The target is a DUF4440 domain-containing protein from Bacteroidota: MIRGEVWKTVRGINRHWAVTEDMDSLALLLHPDMVMVSPDSKEPIRGRKQIVESYRGYARYAQTVSLVEREPSVQLYHNNKTAVVTYLYDLVIKVPSGETQQYSGRDMYTLIFEGGRWVAVAQHYSSLP

The starting design is an antibody Fv: VH: EVQLVESGGGLVQPGGSLRLSCAASEFKVSERMMSWVRQAPGKGLEWVSVIDIDGDIDYADSVKGRFTISRDSSKNTLYLQMNSLRAEDTAVYYCARTHSTGYFEYWGQGTLVTVSS VL: DIQMTQPPSPLFASVGDRVTITCRASQSILTNLAWYQQKPGKAPKLLIYKASKLRSGVPSRFSGSGSETEFTLTISSLQPDDFATYYCQQYDSSPVTFGQGTKVEIK

Here is the predicted structure of the unmutated complex.
């Protein structure tokens, strides 16, 4: 199903940066002009290269212990060529001291179907209250 | 199976040039960070150059201005053009698929470059 | 550049020994360290990345630990196949750099 393929793409993005730390595979799922808005930066991060570098910085510092996506929703628009994906997340990381830190939040991706595959064009995540 | 096969090594006089090739299989070189790493006979490992998927390139200071890394997607091949060769460039040259964070996942078997008068 | 220092070669050991190889960085590299095994005439093989993560297919007798500036590779029970040279490599910052290697030889 198309919704299943969209969700698989988003989960793939998350596995690439969080589990395998495979920024090359991550980059293949991101549009060159992608924009990311996060609570960690006042300004949006613009462009695939800068977004990948943000995730490379994460991988340099942290080891992901777990990343769990909950309550996923996929909305399809524009003749099933545009998708909006939302979910809640729970992230546990280990920092170089060996301490674990926990983060919970919500994530929104916008994806388009282009060149025979789904690619992310926008992402926004924020912490849960 | 991921394979990397280097070729083009040989004996060359100081000041000379060589072009190394690395043929890749089971993945596209344009979609992976790729590096050259060298090892002088009886010595340790030294990173030489890297090219990432965006085409951004870096070199070790010891080879900067003399060596050029490139790739050809249609041939699925990585290259190292080595100019103005010096005796200290004598080494086995390895082609490596580089994990995007900076370690070397897959290595070829290497090709020997000897720079000698 | 970040200098990586390993103990002088060789390190003598017998089959069955617990072998520990150390690696020291000239400044903090967090956990961005890899270990490689190399046998004569062969290319290096990746064993460990992220200081402690074992690459798929690497025997479980290999383990890695450490952070910041001091790291260890441990072979819990040395096998005949483990006589080789071991290199650490930092990938925290460019240029990536290797230790000079520690050769494990039969006692």
């Amino acid at each position: 199903m198309i919704r299943g393929e969209v969700w698989k793409t988003v989960r793939g993005i998350n596995r690439h940066w969080a589990v395998t730390e495979d920024m090359d595979s991550l980059a293949l799922l991101l549009h060159p002009d992608m924009v990311m808005v996060s609570p960690d930066s006042k300004e949006p991060i613009r462009g695939r290269k800068q977004i990948v570098e943000s995730y490379r910085g994460y991988a340099r510092y942290a080891q992901t212990v777990s990343l769990v996506e909950r309550e996923p929703s996929v909305q399809l628009y524009h003749n099933n060529k545009t998708a909006v994906v939302t979910y809640l997340y729970d992230l546990v990381i280990k920092v170089p001291s060996g301490e674990t830190q926990q983060y919970s939040g919500r994530d929104m991706y916008t994806l388009i179907f282009e060149g025979g595959r789904w690619v992310a064009v926008a992402q926004h995540y924020s912490s849960l209250p | 199976e991921v394979q990397l096969v280097e070729s083009g090594g040989g004996l060359v006089q100081p000041g000379g040039s060589l072009r190394l090739s690395c043929a890749a299989s089971e993945f596209k070189v344009s979609e992976r960070m790729m590096s050259w790493v060298r090892q002088a006979p009886g010595k340790g490992l030294e990173w030489v150059s890297v090219i990432d998927i965006d085409g951004d390139i870096d070199y070790a200071d010891s080879v900067k201005g003399r060596f050029t890394i490139s790739r050809d997607s249609s041939k699925n091949t990585l290259y190292l053009q080595m100019n103005s060769l010096r005796a200290e460039d004598t080494a086995v040259y390895y082609c490596a698929r580089t994990h995007s964070t900076g370690y070397f996942e897959y290595w070829g078997q290497g090709t020997l470059v000897t720079v000698s008068s | 550049d970040i200098q990586m220092t390993q103990p002088p070669s060789p390190l003598f050991a017998s089959v069955g020994d617990r072998v520990t190889i150390t690696c020291r960085a000239s400044q903090s590299i967090l956990t961005n360290l890899a270990w490689y095994q190399q046998k004569p005439g062969k290319a290096p093989k990746l064993l460990i990345y992220k200081a402690s993560k074992l690459r798929s297919g690497v025997p479980s007798r290999f383990s890695g630990s450490g952070s910041e500036t001091e790291f260890t590779l441990t072979i819990s029970s040395l096998q005949p196949d483990d006589f080789a040279t071991y290199y650490c490599q930092q990938y925290d910052s460019s240029p990536v750099t290797f230790g000079q290697g520690t050769k494990v030889e039969i006692k």

Numbering runs sequentially along each chain, with no antibody scheme applied. Binder residues carry VH or VL, and all others belong to the target. Every structure and every effect on binding here is a model's estimate, not a measurement.

The site is largely helical and rich in charge. At the start, VH covers the stretch from Thr20 to Leu28, which includes the acidic Glu21, Asp22 and Asp24, and reaches the basic Arg48, Lys49 and Arg56. VL lies against Ala59 to Ala62 and the loop residue Pro96, and also reaches Glu21.

Could VL L30G cost the binder some of its predicted grip? VL Leu30, in CDR-L1, rests against Arg60, Tyr61 and Pro96. Yes, the modelled grip loosens greatly, and the starting design remains the working design. The model cannot place the variant with confidence, so there are no new contacts to read. Glycine removes the side chain and frees the backbone, which probably leaves this loop with too little to hold it on the target.

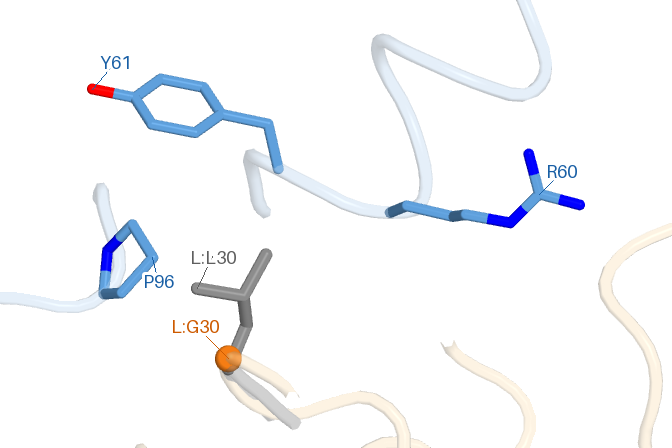
VL L30G beside Arg60, Tyr61 and Pro96, with the old side chain in gray, the new one in orange and the target's residues in blue. Throughout, dashed lines are the polar contacts of just the one model drawn; a bond that most other predictions lack is treated as absent in the text.

Does VH T101P cost us anything in predicted binding? VH Thr101, in CDR-H3, only grazes Glu21, Arg56 and Ala59. No, the model shows a gain, and the swap enters the working design. The proline packs against Arg56. Next door, VH Ser100 trades its backbone-mediated hydrogen bonds with Glu21, Met23 and Arg56 for a different one to Arg56, while VH His99 adds contact with Asp22. Proline restricts the backbone, so it may hold the loop in a shape that suits this surface.

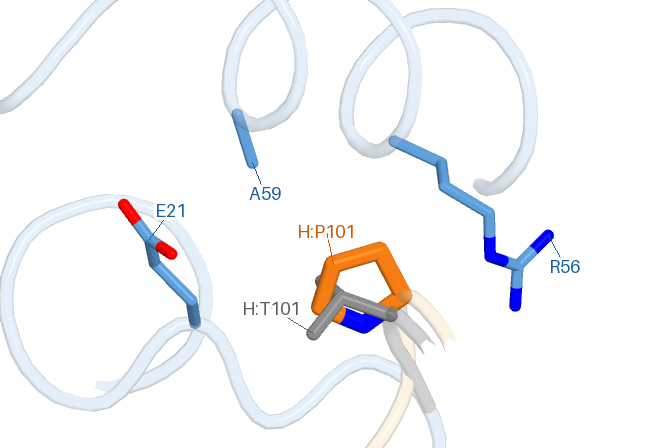
VH T101P with Glu21, Arg56 and Ala59.

Does VL T31F sacrifice predicted binding strength? VL Thr31, in CDR-L1, has no lasting contact with the target. No, computed strength improves, and the swap is carried forward. The phenylalanine lies against Ala62, Gln63, Lys94, Val95 and Pro96, and VL Lys50 gains contact with Gln63. A broad ring can cover nonpolar surface that threonine cannot reach. That apparently outweighs the salt bridges lost between VH Asp52 and Lys49 and between VH Asp54 and Arg48.

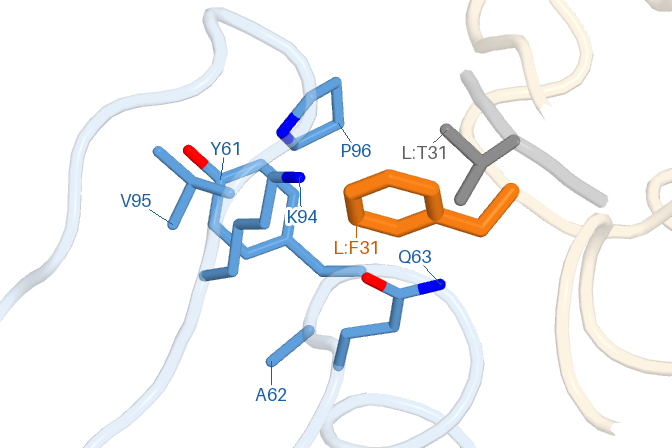
VL T31F with Tyr61, Ala62, Gln63, Lys94, Val95 and Pro96.

VL L30G on this working design: keep or toss, going by predicted binding? The leucine still sits against Arg60, Tyr61 and Pro96. Either would do, since modelled binding is about the same, and the leucine stays. Glycine only brushes Pro96, yet the swap that was so damaging in the first step is now tolerated. Most likely VL Phe31 anchors the loop in the leucine's place, though VH Pro101 has also arrived since then. What a residue is worth depends on the rest of the interface.

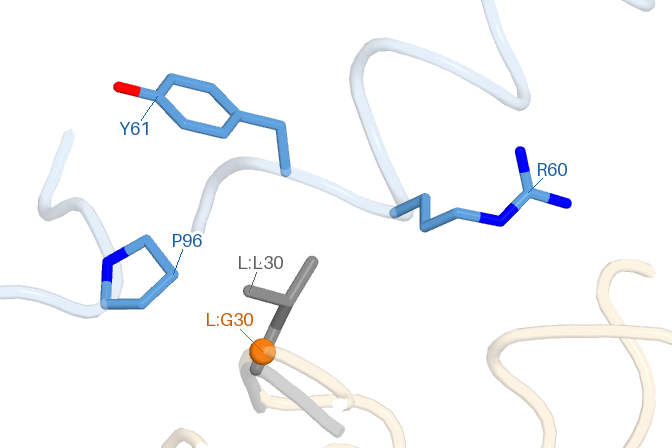
VL L30G with Arg60, Tyr61 and Pro96.

Is the target expected to be bound less tightly after VH D54E/D58Y and VL D92N? In CDR-H2, VH Asp54 leans on Lys49 and VH Asp58 makes no steady contact. In CDR-L3, VL Asp92 forms a salt bridge with Arg60. No, the prediction is about equally tight, and none of the three is adopted. The longer VH Glu54 reaches Arg48 for a salt bridge, while VH Tyr58 finds no partner. VL Asn92 gives up the charge pair but packs on Arg60 and hydrogen-bonds to it through backbone. Gains and losses may cancel, or each may be small.

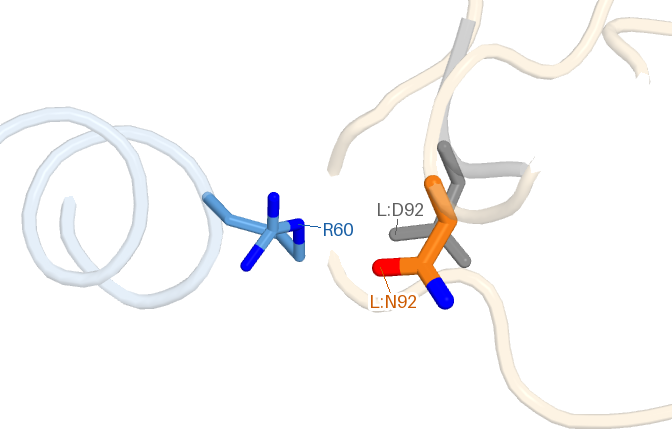
VL D92N with Arg60.

If you tried VH S100W, what would you expect the model to say about binding? VH Ser100, in CDR-H3, touches Met23 and hydrogen-bonds to Arg56. It predicts a steep decline, so the serine stays. Tryptophan contacts Met23, Arg56, Ala59 and Arg60, but the hydrogen bond is gone and VL Asn32 no longer packs against Arg60. The large ring probably crowds a spot suited to a small polar group. Touching more residues does not guarantee a better fit.

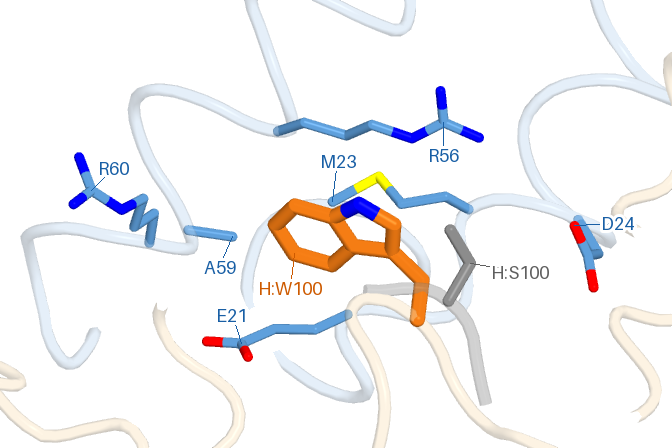
VH S100W with Glu21, Met23, Asp24, Arg56, Ala59 and Arg60.

Could VL K53I weaken the modelled grip? VL Lys53, in CDR-L2, barely reaches Thr64. No, the predicted grip stays much as before, and the working design is unchanged. Isoleucine only skims Gln63. VL Phe31 shifts its contact from Lys94 to Tyr61, and VL Lys50 and VL Ser52 lose hydrogen bonds with Gln63. The position lies at the rim, where neither side chain seems to contribute much.

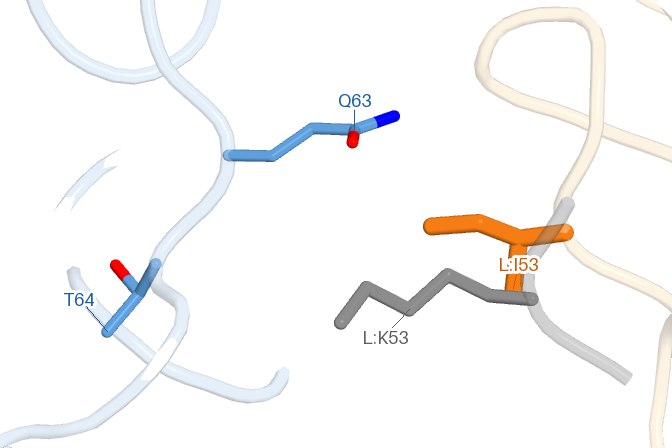
VL K53I with Gln63 and Thr64.

Do VH R32N/H99L and VL F31N cost us any predicted binding? VH Arg32, in CDR-H1, pairs with Asp22 and hydrogen-bonds to Ser25. VH His99 bonds to the backbone of Thr20 and Glu21 and touches Asp22, and VL Phe31 covers the patch around Val95. Yes, a great deal is lost in the model, and all three are dropped. No reliable pose emerges. The swaps remove a positive charge, a hydrogen-bonding ring and an aromatic surface at once, so the blame cannot be assigned to any one.

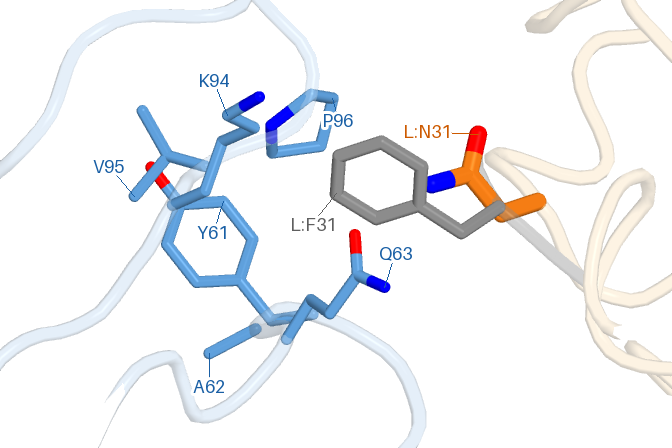
VL F31N with Tyr61, Ala62, Gln63, Lys94, Val95 and Pro96.

Does VH I53K sacrifice computed binding strength? VH Ile53, in CDR-H2, packs against Asp24. Yes, predicted strength falls, and the isoleucine stays. Lysine might look like a partner for Asp24, but it forms no salt bridge and lies against Ala27 instead. VH His99 gains a hydrogen bond to the Asp22 backbone, which evidently does not compensate. A compact nonpolar side chain probably fits this helix face better than a flexible, charged one.

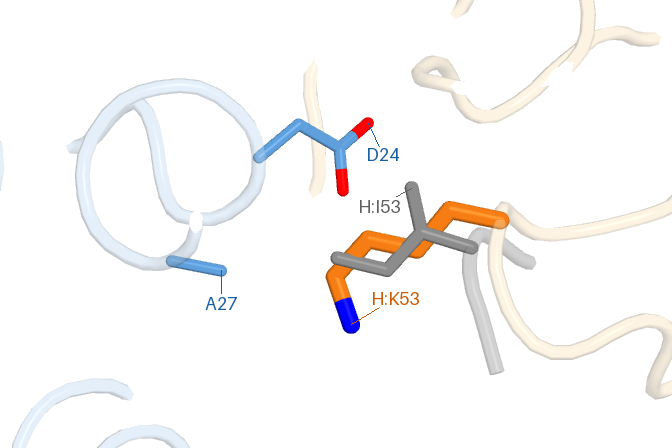
VH I53K with Asp24 and Ala27.

VH D54E with VL F31W/K53L: keep or toss, on predicted binding? VH Asp54 touches Lys49, VL Phe31 spans Ala62, Gln63 and Lys94 to Pro96, and VL Lys53 is just within reach of Thr64. Keep, because modelled binding improves, and all three join the working design. VH Glu54 bridges to Arg48 while staying against Lys49. VL Trp31 retains the phenylalanine's contacts, adds Tyr61 and hydrogen-bonds to the Arg60 backbone. VL Leu53 settles on Gln63, and VH Ile53 moves from Asp24 to Ala27 and Leu28. The tryptophan is a tempting explanation, as its ring is larger and can donate a hydrogen bond, but no variant tests it alone.

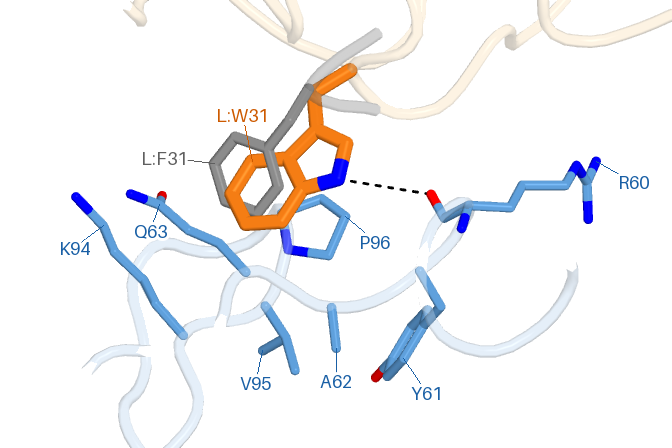
VL F31W with Arg60, Tyr61, Ala62, Gln63, Lys94, Val95 and Pro96.

Will the target be predicted to bind less tightly after VH E54Y/T98E and VL K50T? VH Glu54 engages Arg48 and Lys49, and VH Thr98, in CDR-H3, grazes Asp24. VL Lys50, in CDR-L2, pairs with Glu21, bonds to the backbone of Ala59 and Ala62, and touches Gln63. Yes, far less tightly in the model, so the set is discarded. VH Tyr54 keeps only the Lys49 contact, and VL Thr50 hardly reaches Glu21. Both salt bridges are gone, and VH Glu98 puts an acid near Asp24. Any of these could contribute.

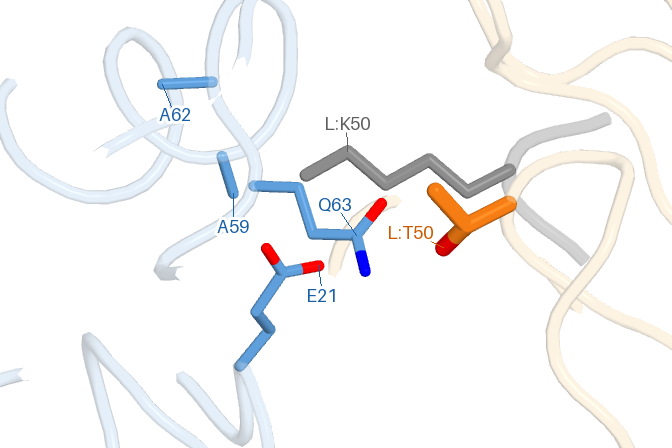
VL K50T with Glu21, Ala59, Ala62 and Gln63.

What predicted outcome would you anticipate from VL L30G/W31E/N32S? In CDR-L1, VL Leu30 touches Arg60 and Pro96, VL Trp31 spreads over the patch from Arg60 to Gln63 and Lys94 to Pro96, and VL Asn32 packs on Arg60 and bonds to its backbone. Computed binding declines sharply, and the working design stands. The model settles on no trustworthy pose. Glycine was tolerated beside an aromatic neighbor, but here the ring goes too and the adjoining asparagine is shortened, probably leaving the loop without an anchor.

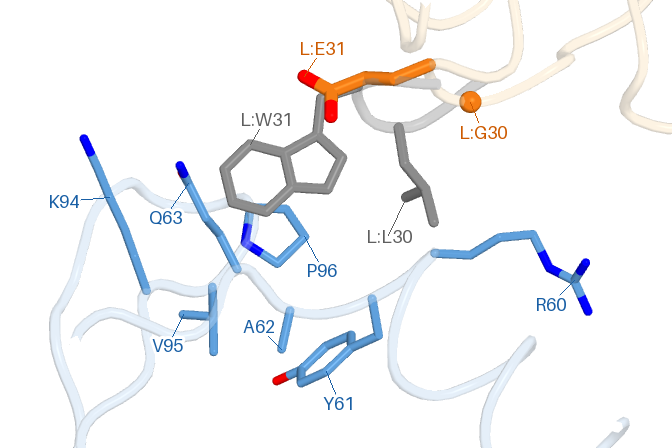
VL L30G/W31E with Arg60, Tyr61, Ala62, Gln63, Lys94, Val95 and Pro96.

Could VL K50V cost the binder some of its expected grip? VL Lys50 links Glu21 to the backbone of Ala59 and Ala62 and lies against Gln63. Yes, the predicted grip loosens greatly, and the lysine stays. Valine keeps only the Gln63 contact, and VL Leu53 slips off that same residue. This single swap suggests that the long, charged side chain matters because it ties two target segments together. It also fits the decline in the step that included VL K50T.

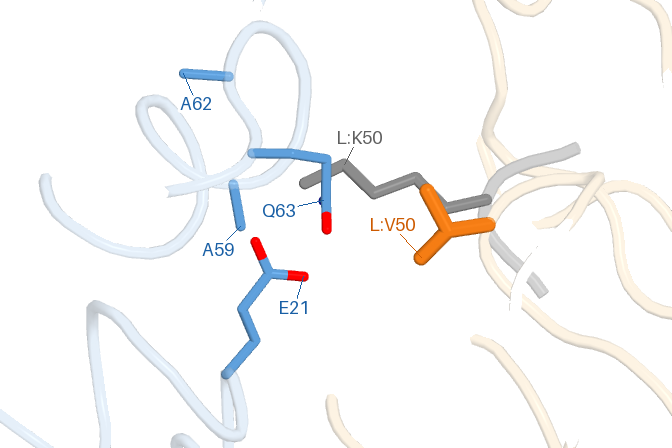
VL K50V with Glu21, Ala59, Ala62 and Gln63.

Does VL D92Q cost us anything in modelled binding? VL Asp92 forms a salt bridge with Arg60. There is no real cost, as predicted binding holds, and the aspartate is retained. Glutamine barely meets Arg60, and VL Leu30 loses its contact there, but VH Pro101 and VL Tyr91 pick up backbone hydrogen bonds with that arginine. The salt bridge seems replaceable, in line with the step that included VL D92N.

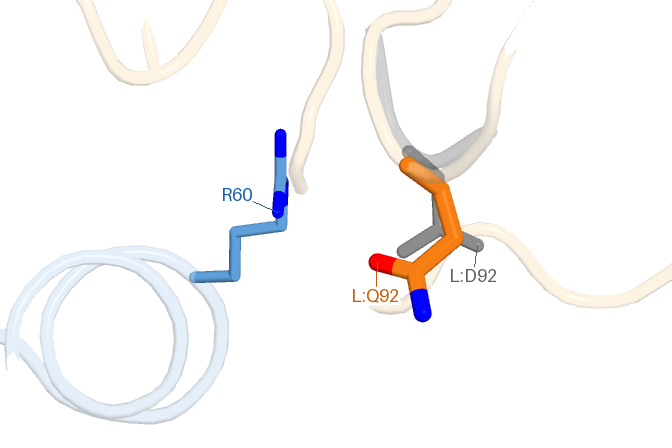
VL D92Q with Arg60.

The best design overall carries VH D54E/T101P and VL T31W/K53L. It is predicted to bind far better than the start, with a confidently modelled interface.

Its sequence is: VH: EVQLVESGGGLVQPGGSLRLSCAASEFKVSERMMSWVRQAPGKGLEWVSVIDIEGDIDYADSVKGRFTISRDSSKNTLYLQMNSLRAEDTAVYYCARTHSPGYFEYWGQGTLVTVSS VL: DIQMTQPPSPLFASVGDRVTITCRASQSILWNLAWYQQKPGKAPKLLIYKASLLRSGVPSRFSGSGSETEFTLTISSLQPDDFATYYCQQYDSSPVTFGQGTKVEIK

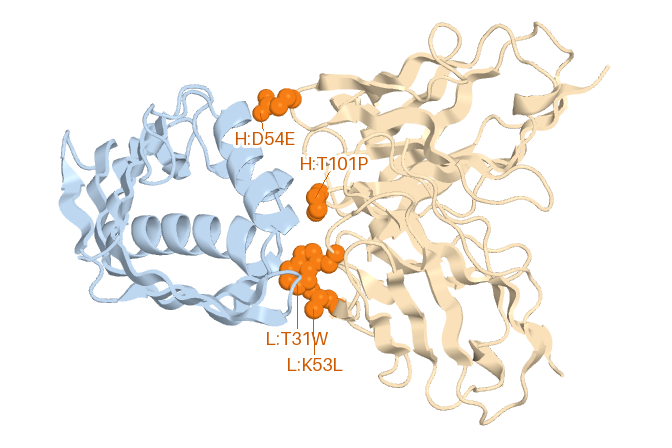
The whole final complex, with the target in pale blue, the binder in pale orange and the side chains that differ from the start as orange spheres.

Against this target, the predictions favor a large aromatic at VL 31 to cover the patch around Ala62, Val95 and Pro96, and lysine at VL 50 to join Glu21 with the Ala59 and Ala62 backbone. In CDR-H3 they favor a small polar residue at VH 100 and proline at VH 101, both against Arg56. VH 53 does better with a nonpolar side chain than with lysine. The best design also places acids at VH 54 and 56 opposite Arg48 and Lys49, with VH Arg32 and VH His99 along Thr20 to Asp22, though no step isolates their value.

VL 53 and VL 92 appear more forgiving, as does VL 30 once an aromatic sits beside it. The predictions argue against bulk at VH 100, a short uncharged residue at VL 50, and stripping CDR-L1 of its large nonpolar side chains.